Interviewer: What is the target?

Designer: A bacterial plasmid stabilization protein, or possibly one domain of it.

Interviewer: And the site?

Designer: The target's N-terminal strand and the neighbouring helices, which offer backbone for pairing, hydrophobic side chains and charges of both signs. Every structure and outcome here is a computed prediction, not a measurement.

Interviewer: The target sequence is: MRLVITEKAEKDLAGLDRRTSQRIRDAFDVMITNVNMVDLKKLKGTRDRWRLRVGDYRVLLQIVGDEATVYALRVKHRKEAYK

The starting binder, a nanobody, is: QVQLVESGGGLVQAGGSLRLSCAASGRTSSIRIVGWFRQAPGKEREIVGAIHWGSGRTYYADSVRGRVTISRDYAQNTVYLQMNSLKPEDTAVYYCAAVNPSIYTQELTDSDFDYWGQGTQVTVSS

The predicted pose of the binder on its target:
């Protein structure tokens, strides 16, 4: 499994405090090694969108191909992820 | 956008010890994995070991296992390579390097490292 963080998601991460950003990046390392060790949920109504939960934060993911490449599209606080 | 600067190289007697430092600056919030590499004259560059910035998990090449320790100082944005029981074959230019923070892969190769220091010479005399 290969993960690519998009420019938008990098900007989202840059806006977080250092400890929070590091926790999310650590979760990415765990996910590429063992997907069963992270909190993933497929988003209803989508073909290829998933949500990774890290504490109070949600990472919008897109899985492309046979799950060979995953894109981290956005990183948002759970309060910002829905209204 | 990360800059890396090695220091601590020099001349040391066989059996001696040396501690190398790798100071990071610039966009240090994106540091994920820092590796130490070396290149001896006439040889290909090889990994010595690496450290995951967040977890502190380390990896060591078999050629140096048991003789080196990689650590980091999170507050100072610095990674260290402690080398003990040095041998003449450890003579090389030592580099620190950081991975592309936007790309995660299961296996690391030197092509995964985008940011490189200038290198520091270590010379072990017999």
């Amino acid at each position: 499994m290969r993960l690519v963080i998009t420019e938008k998601a990098e900007k989202d991460l840059a806006g977080l405090d250092r400890r929070t950003s590091q926790r999310i990046r650590d979760a990415f390392d765990v996910m590429i090694t063992n997907v069963n060790m992270v909190d993933l949920k497929k988003l209803k109504g989508t073909r290829d969108r998933w949500r990774l939960r890290v504490g109070d934060y949600r990472v919008l993911l897109q899985i492309v191909g046979d799950e060979a490449t995953v894109y981290a599209l956005r990183v948002k606080h759970r309060k910002e992820a829905y209204k | 956008q990360v800059q890396l600067v090695e220091s601590g190289g020099g001349l040391v007697q066989a059996g001696g010890s040396l501690r190398l430092s790798c100071a990071a600056s610039g966009r240090t919030s994106s540091i994920r994995i820092v590796g130490w590499f070396r290149q001896a004259p006439g040889k290909e560059r090889e990994i010595v070991g690496a450290i995951h910035w967040g977890s502190g998990r380390t990896y060591y090449a078999d050629s140096v296992r048991g003789r080196v320790t990689i650590s980091r100082d999170y507050a100072q944005n610095t990674v260290y390579l402690q080398m003990n029981s040095l041998k003449p074959e450890d003579t090389a230019v030592y580099y620190c390097a950081a991975v592309n923070p936007s790309i995660y892969t299961q296996e690391l190769t030197d092509s995964d490292f985008d940011y490189w220091g200038q290198g520091t010479q270590v010379t072990v005399s017999s």

With each chain numbered sequentially, where does the binder make contact?

Designer: CDR3 lies along the strand, with S102 and Y104 pairing backbone to backbone with target I5 and L3. R32 in CDR1 forms a salt bridge with target D29, and framework Y74 and N77 reach target R18. This design is the first template, the best so far, on which mutations are made.

Interviewer: Take S29H/Y104R. S29 in CDR1 grazes target R25, while Y104 packs against target L3, I5, F28, D29 and I32.

Designer: The candidate underperforms badly in silico, with no reliable pose. A charged arginine probably suits that mostly hydrophobic patch poorly, though S29H may contribute.

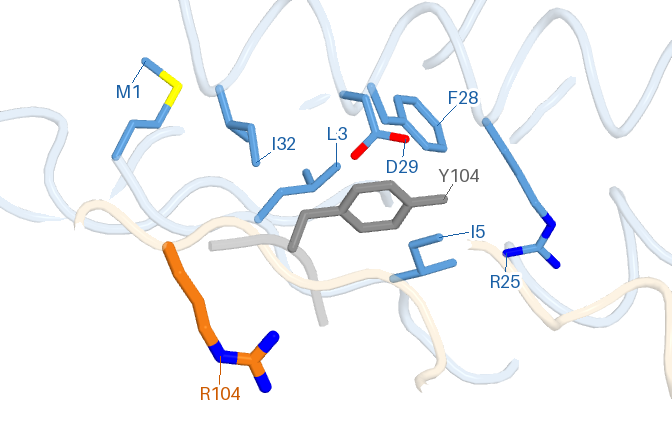
Y104R laid onto the template's pose near target L3, I5, F28 and I32, with the old side chain gray, the new one orange and target residues blue. Throughout, dashed lines are the polar contacts of just the one model drawn; only those that persist from model to model count as bonds in the text.

Interviewer: What about S102A/T105S in CDR3? S102 hydrogen-bonds to target E10, and T105 brushes target M1, R2 and I32.

Designer: It is less likely to bind, by the model, and its placement is uncertain. Alanine lacks a hydroxyl for E10, a plausible cost that I can't separate from T105S.

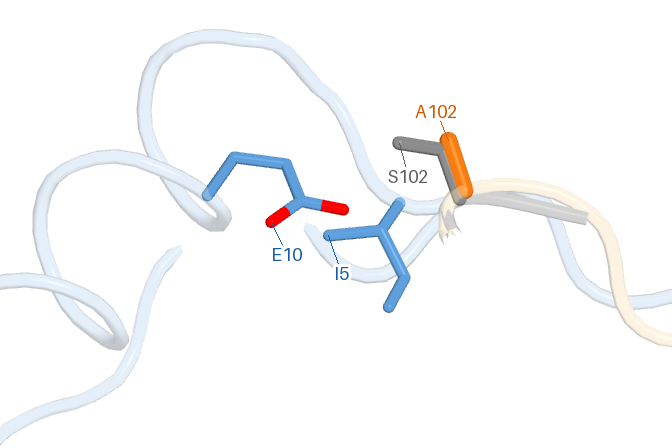
S102A beside target I5 and E10.

Interviewer: And P101D/Y104N? P101 in CDR3 makes a backbone hydrogen bond to target R25, and Y104 covers the hydrophobic patch.

Designer: The predicted effect is strongly negative, and no dependable pose emerges. Asparagine is probably too small and polar for the patch, and losing proline may loosen the loop.

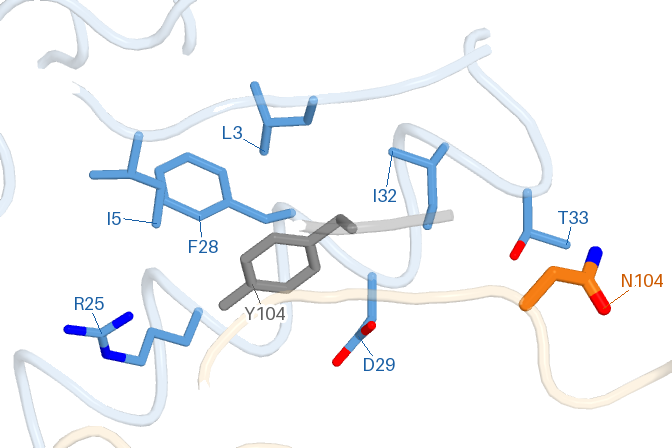
Y104N laid onto the template's pose near target L3, I5, F28 and I32.

Interviewer: R32E reverses the charge that pairs with target D29. What follows?

Designer: It is predicted to diminish binding sharply. The model can't place this candidate confidently, plausibly because an attraction to D29 becomes a repulsion.

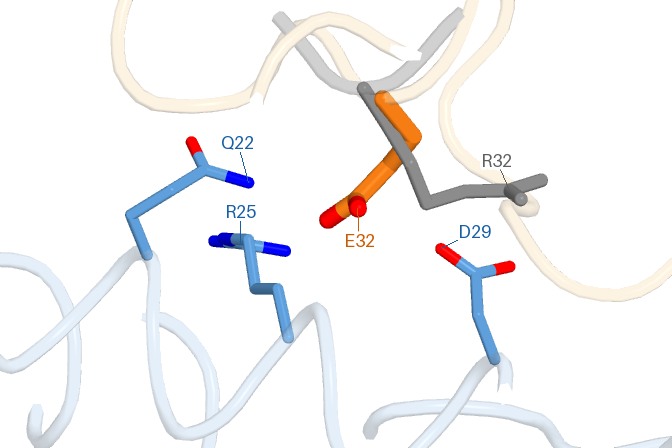
R32E laid onto the template's pose near target Q22, R25 and D29.

Interviewer: How does G54P/I103Y fare? G54 in CDR2 skims target Q22 and D26, and I103 in CDR3 skims target R2 and L3.

Designer: It is far inferior by the score, without a settled pose. Such light contacts explain little. Proline might distort CDR2, or tyrosine might crowd the strand.

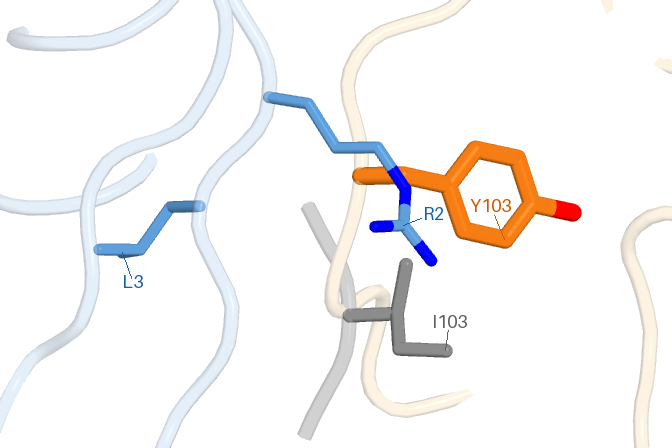
I103Y laid onto the template's pose beside target R2 and L3.

Interviewer: Suppose Y104M alone replaces the ring on the hydrophobic patch.

Designer: That underperforms in silico, leaving the pose in doubt. Methionine is hydrophobic too, so I infer that tyrosine's broad ring, and perhaps its hydroxyl, matters.

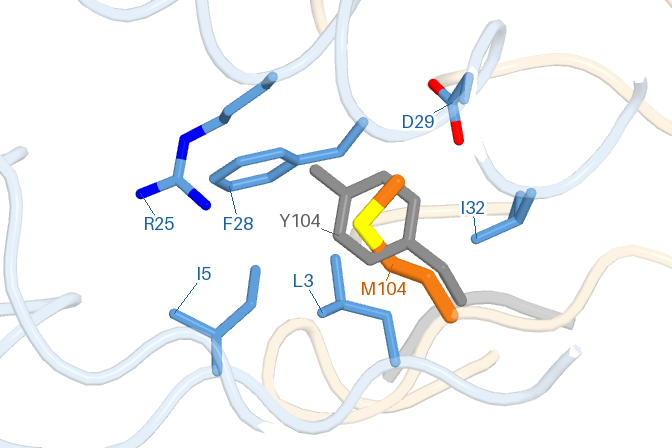
Y104M among target L3, I5, R25, F28, D29 and I32.

Interviewer: What of G54K/S102F? G54 lies lightly against target Q22 and D26, and S102 bonds to target I5 and E10.

Designer: The predicted effect is negative, with no trustworthy pose. Phenylalanine is bulky and can't hydrogen-bond to E10, though the lysine could also be responsible.

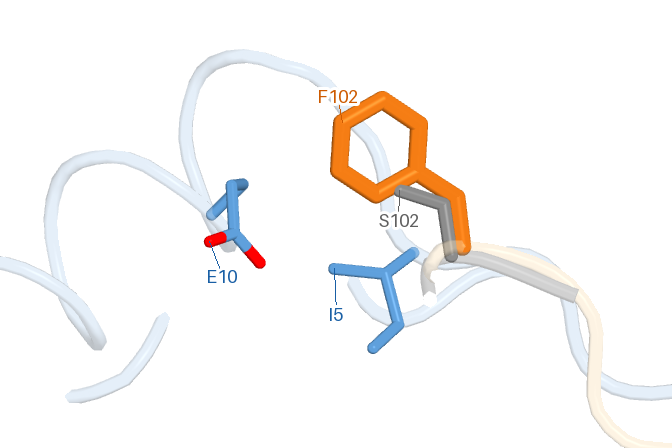
S102F beside target I5 and E10.

Interviewer: S102H/Y104V changes both residues that pair with the target's strand, at I5 and L3.

Designer: The candidate is inferior by the score, and its position is unresolved. Valine probably covers too little of the patch, and histidine may fit poorly where serine sat.

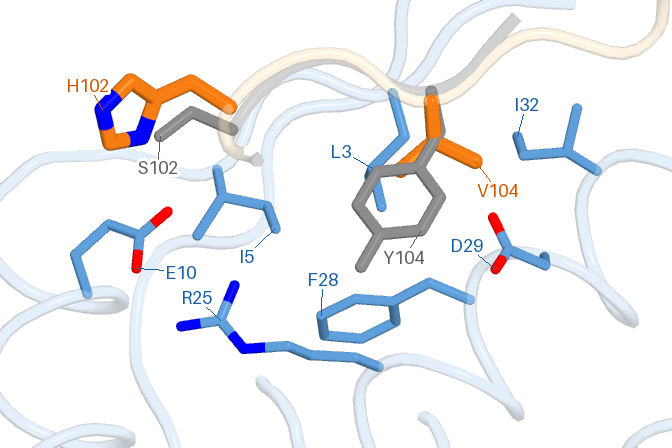
S102H/Y104V near target L3, I5, E10, F28 and I32.

Interviewer: And S102G/Y104M, at those same strand-pairing positions?

Designer: By the model, it is much less likely to bind, and it lacks a convincing pose. It falls further than Y104M alone, suggesting that glycine adds a cost, perhaps through flexibility or the missing hydroxyl.

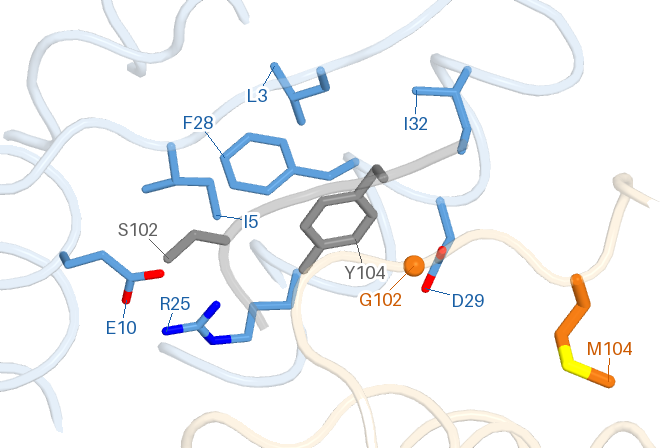
S102G/Y104M laid onto the template's pose near target L3, I5, E10, F28 and I32.

Interviewer: Consider R27G/I103G. R27 in CDR1 has no consistent contact, and I103 only grazes target R2 and L3.

Designer: It underperforms heavily in silico, with no firm placement. Lost contacts hardly account for that, but two glycines may make the loops too mobile.

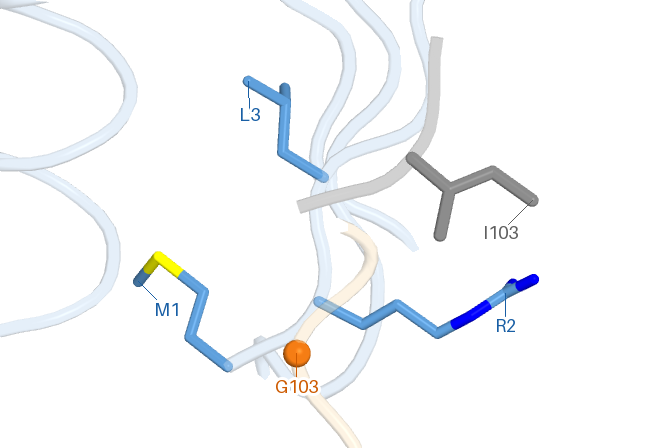
I103G laid onto the template's pose near target M1, R2 and L3.

Interviewer: What does G54D do, at the glycine skimming target Q22 and D26?

Designer: It outperforms the template by a wide margin in silico and replaces it. The pose shifts. Binder R32 leaves target D29 to form a salt bridge with E7 and pack against E10, while R57 in CDR2 settles against target D29. The binder's N77 and P101 lose their hydrogen bonds to target R18 and R25. D54 itself sits near target E10, a like charge, so the gain probably comes from the rearranged interface.

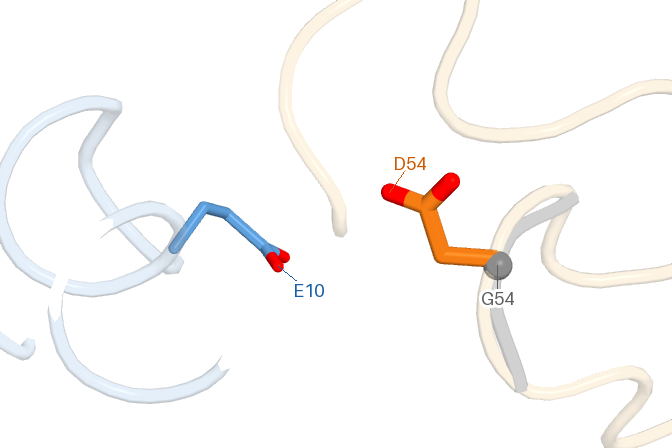
G54D near target E10, with the old binder laid onto the new pose.

Interviewer: With R32 now on target E7 and E10, how does R32K compare?

Designer: It is predicted to diminish binding. Lysine holds no lasting contact, and binder N100 loses a hydrogen bond to target E7, although R57 gains a salt bridge with target D26. Positive charge alone seems insufficient without arginine's reach and broad guanidinium group.

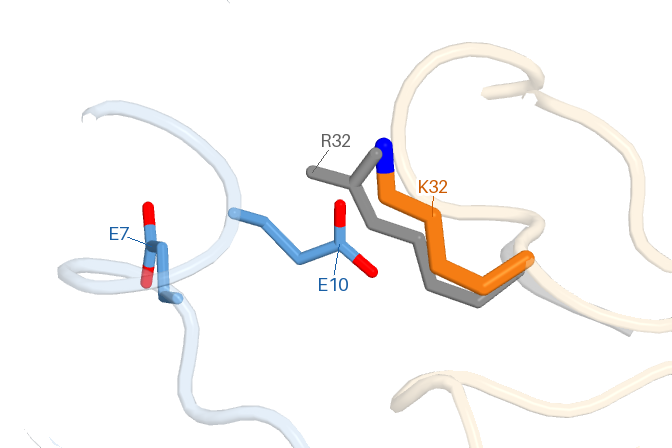
R32K near target E7 and E10.

Interviewer: What about P101V/E107D in CDR3? P101 now rests on target V4, and E107 brushes target R2.

Designer: This candidate is superior by the score and becomes the template. V101 only skims target V4 and I5, and N100's bond to target E7 goes, but D107 forms a salt bridge with target R2. The shorter acid may position its charge better, though neither mutation is tested alone.

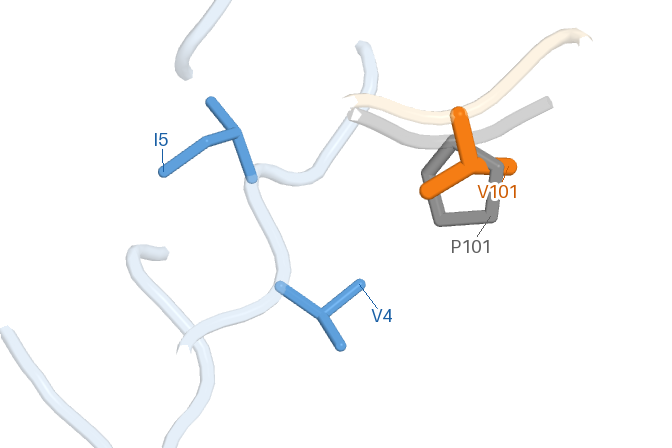
P101V beside target V4 and I5.

Interviewer: Then R57N/Y104K? R57 has salt bridges with target D26 and D29. Y104 covers its patch and now also hydrogen-bonds to target R25.

Designer: The predicted effect is large and negative. N57 makes no stable contact. K104 keeps the backbone pairing and gains a salt bridge with target D29, but loses I5 and R25, and binder D107's bridge to target R2 also goes. One new charge pair apparently can't replace the ring and the arginine together.

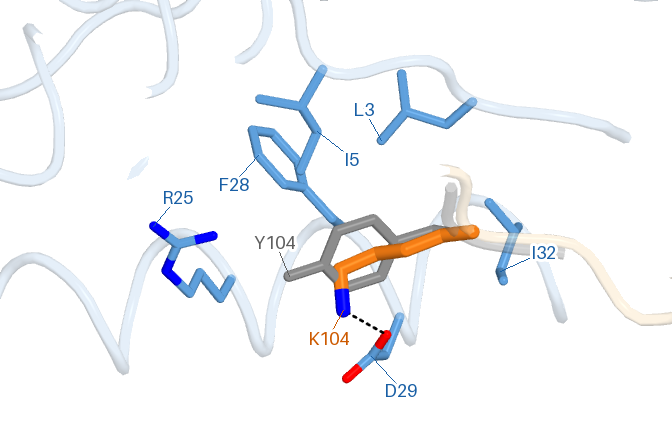
Y104K among target L3, I5, R25, F28, D29 and I32.

Interviewer: How about S55D/L108Y? S55 in CDR2 grazes target Q22 and R25, and L108 in CDR3 makes no regular contact.

Designer: It is more likely to bind, by the model, and is carried forward as the template. D55 still only grazes those residues, and Y108 stays out of steady contact. Binder R32 adds a salt bridge with target E10, while D107 trades its bridge to target R2 for a backbone hydrogen bond. The benefit looks indirect, and I can't assign it to either mutation.

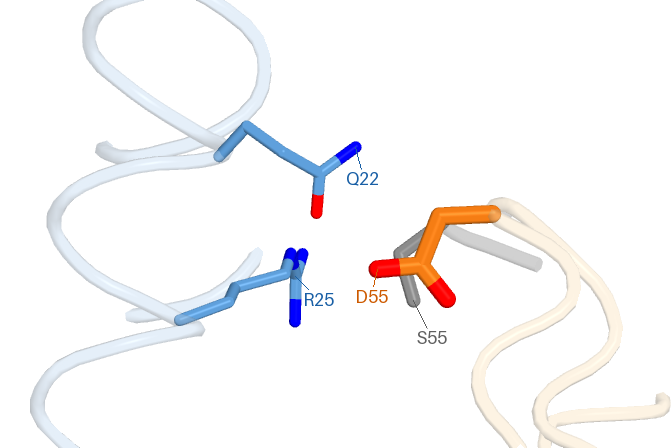
S55D near target Q22 and R25.

Interviewer: R32 now bridges both target E7 and E10. What happens with R32I?

Designer: The candidate is far inferior by the score. Isoleucine keeps no steady contact, presumably because a short, uncharged side chain offers those glutamates nothing.

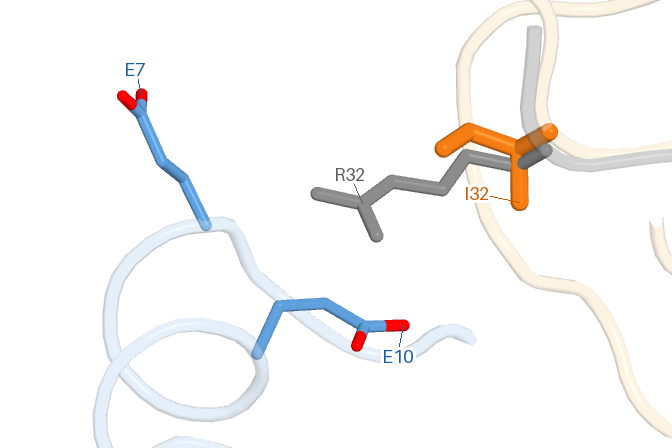
R32I near target E7 and E10.

Interviewer: And Y104E/T105F? Y104 sits on its patch, while T105 hydrogen-bonds to the backbone of target M1 and packs against R2.

Designer: It is predicted to diminish binding greatly, and no credible pose remains. Glutamate would bring negative charge beside target D29 and the hydrophobic residues, and phenylalanine lacks threonine's hydroxyl. Either could hurt.

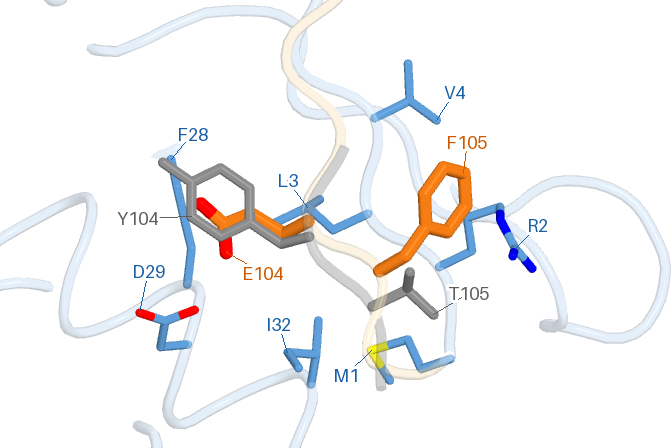
Y104E/T105F laid onto the template's pose near target M1, R2, L3, F28, D29 and I32.

Interviewer: What about D54E/Y104L? D54 remains near target E10 and now has a salt bridge with R25, the target residue that Y104 hydrogen-bonds to.

Designer: It underperforms severely in silico. E54 merely brushes target R25. L104 keeps the backbone pairing and the packing on target L3, I5, F28 and I32, but loses R25 and D29, and binder R32 loses its bridge to target E10. Weakening both links to R25 may be the cost, though the mutations aren't separated.

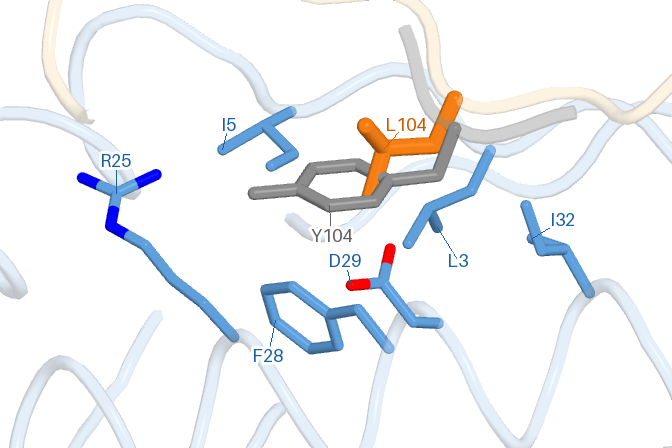
Y104L among target L3, I5, R25, F28, D29 and I32.

Interviewer: Which design is best overall?

Designer: The one carrying G54D/S55D/P101V/E107D/L108Y. It far outperforms the start in silico, with a confidently predicted interface. Its sequence is: QVQLVESGGGLVQAGGSLRLSCAASGRTSSIRIVGWFRQAPGKEREIVGAIHWDDGRTYYADSVRGRVTISRDYAQNTVYLQMNSLKPEDTAVYYCAAVNVSIYTQDYTDSDFDYWGQGTQVTVSS

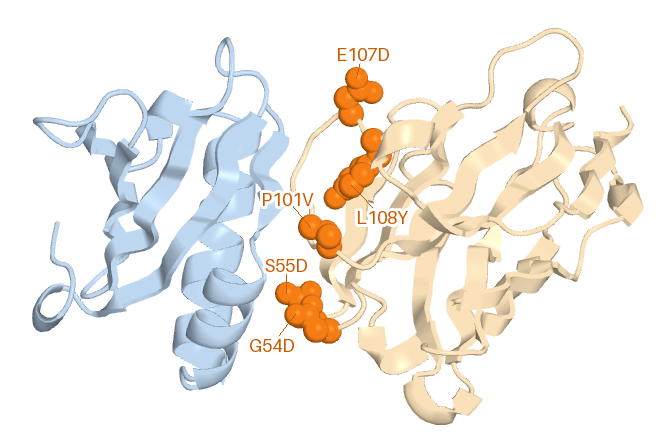
The final complex, with the target pale blue, the binder pale orange and side chains that differ from the start as orange spheres.

Interviewer: So what does this target want from a binder?

Designer: The predictions favor a CDR3 that pairs with the target's N-terminal strand. Tyrosine at 104 covers target L3, I5, F28 and I32 and hydrogen-bonds to R25. Small hydroxyl side chains, S102 and T105, reach target E10 and the M1 backbone, while binder I103, D107 and D112 engage target R2.

Around that core, they favor matched charges: arginine at 32 for target E7 and E10, arginine at 57 for target D26 and D29, and aspartate at 54, which ends up paired with target R25.

They argue against replacing R32, even with lysine, or Y104, even with hydrophobic methionine. Changes at 57, 102 and 103, and glycines in the loops, also look risky, though that evidence comes only from paired mutations.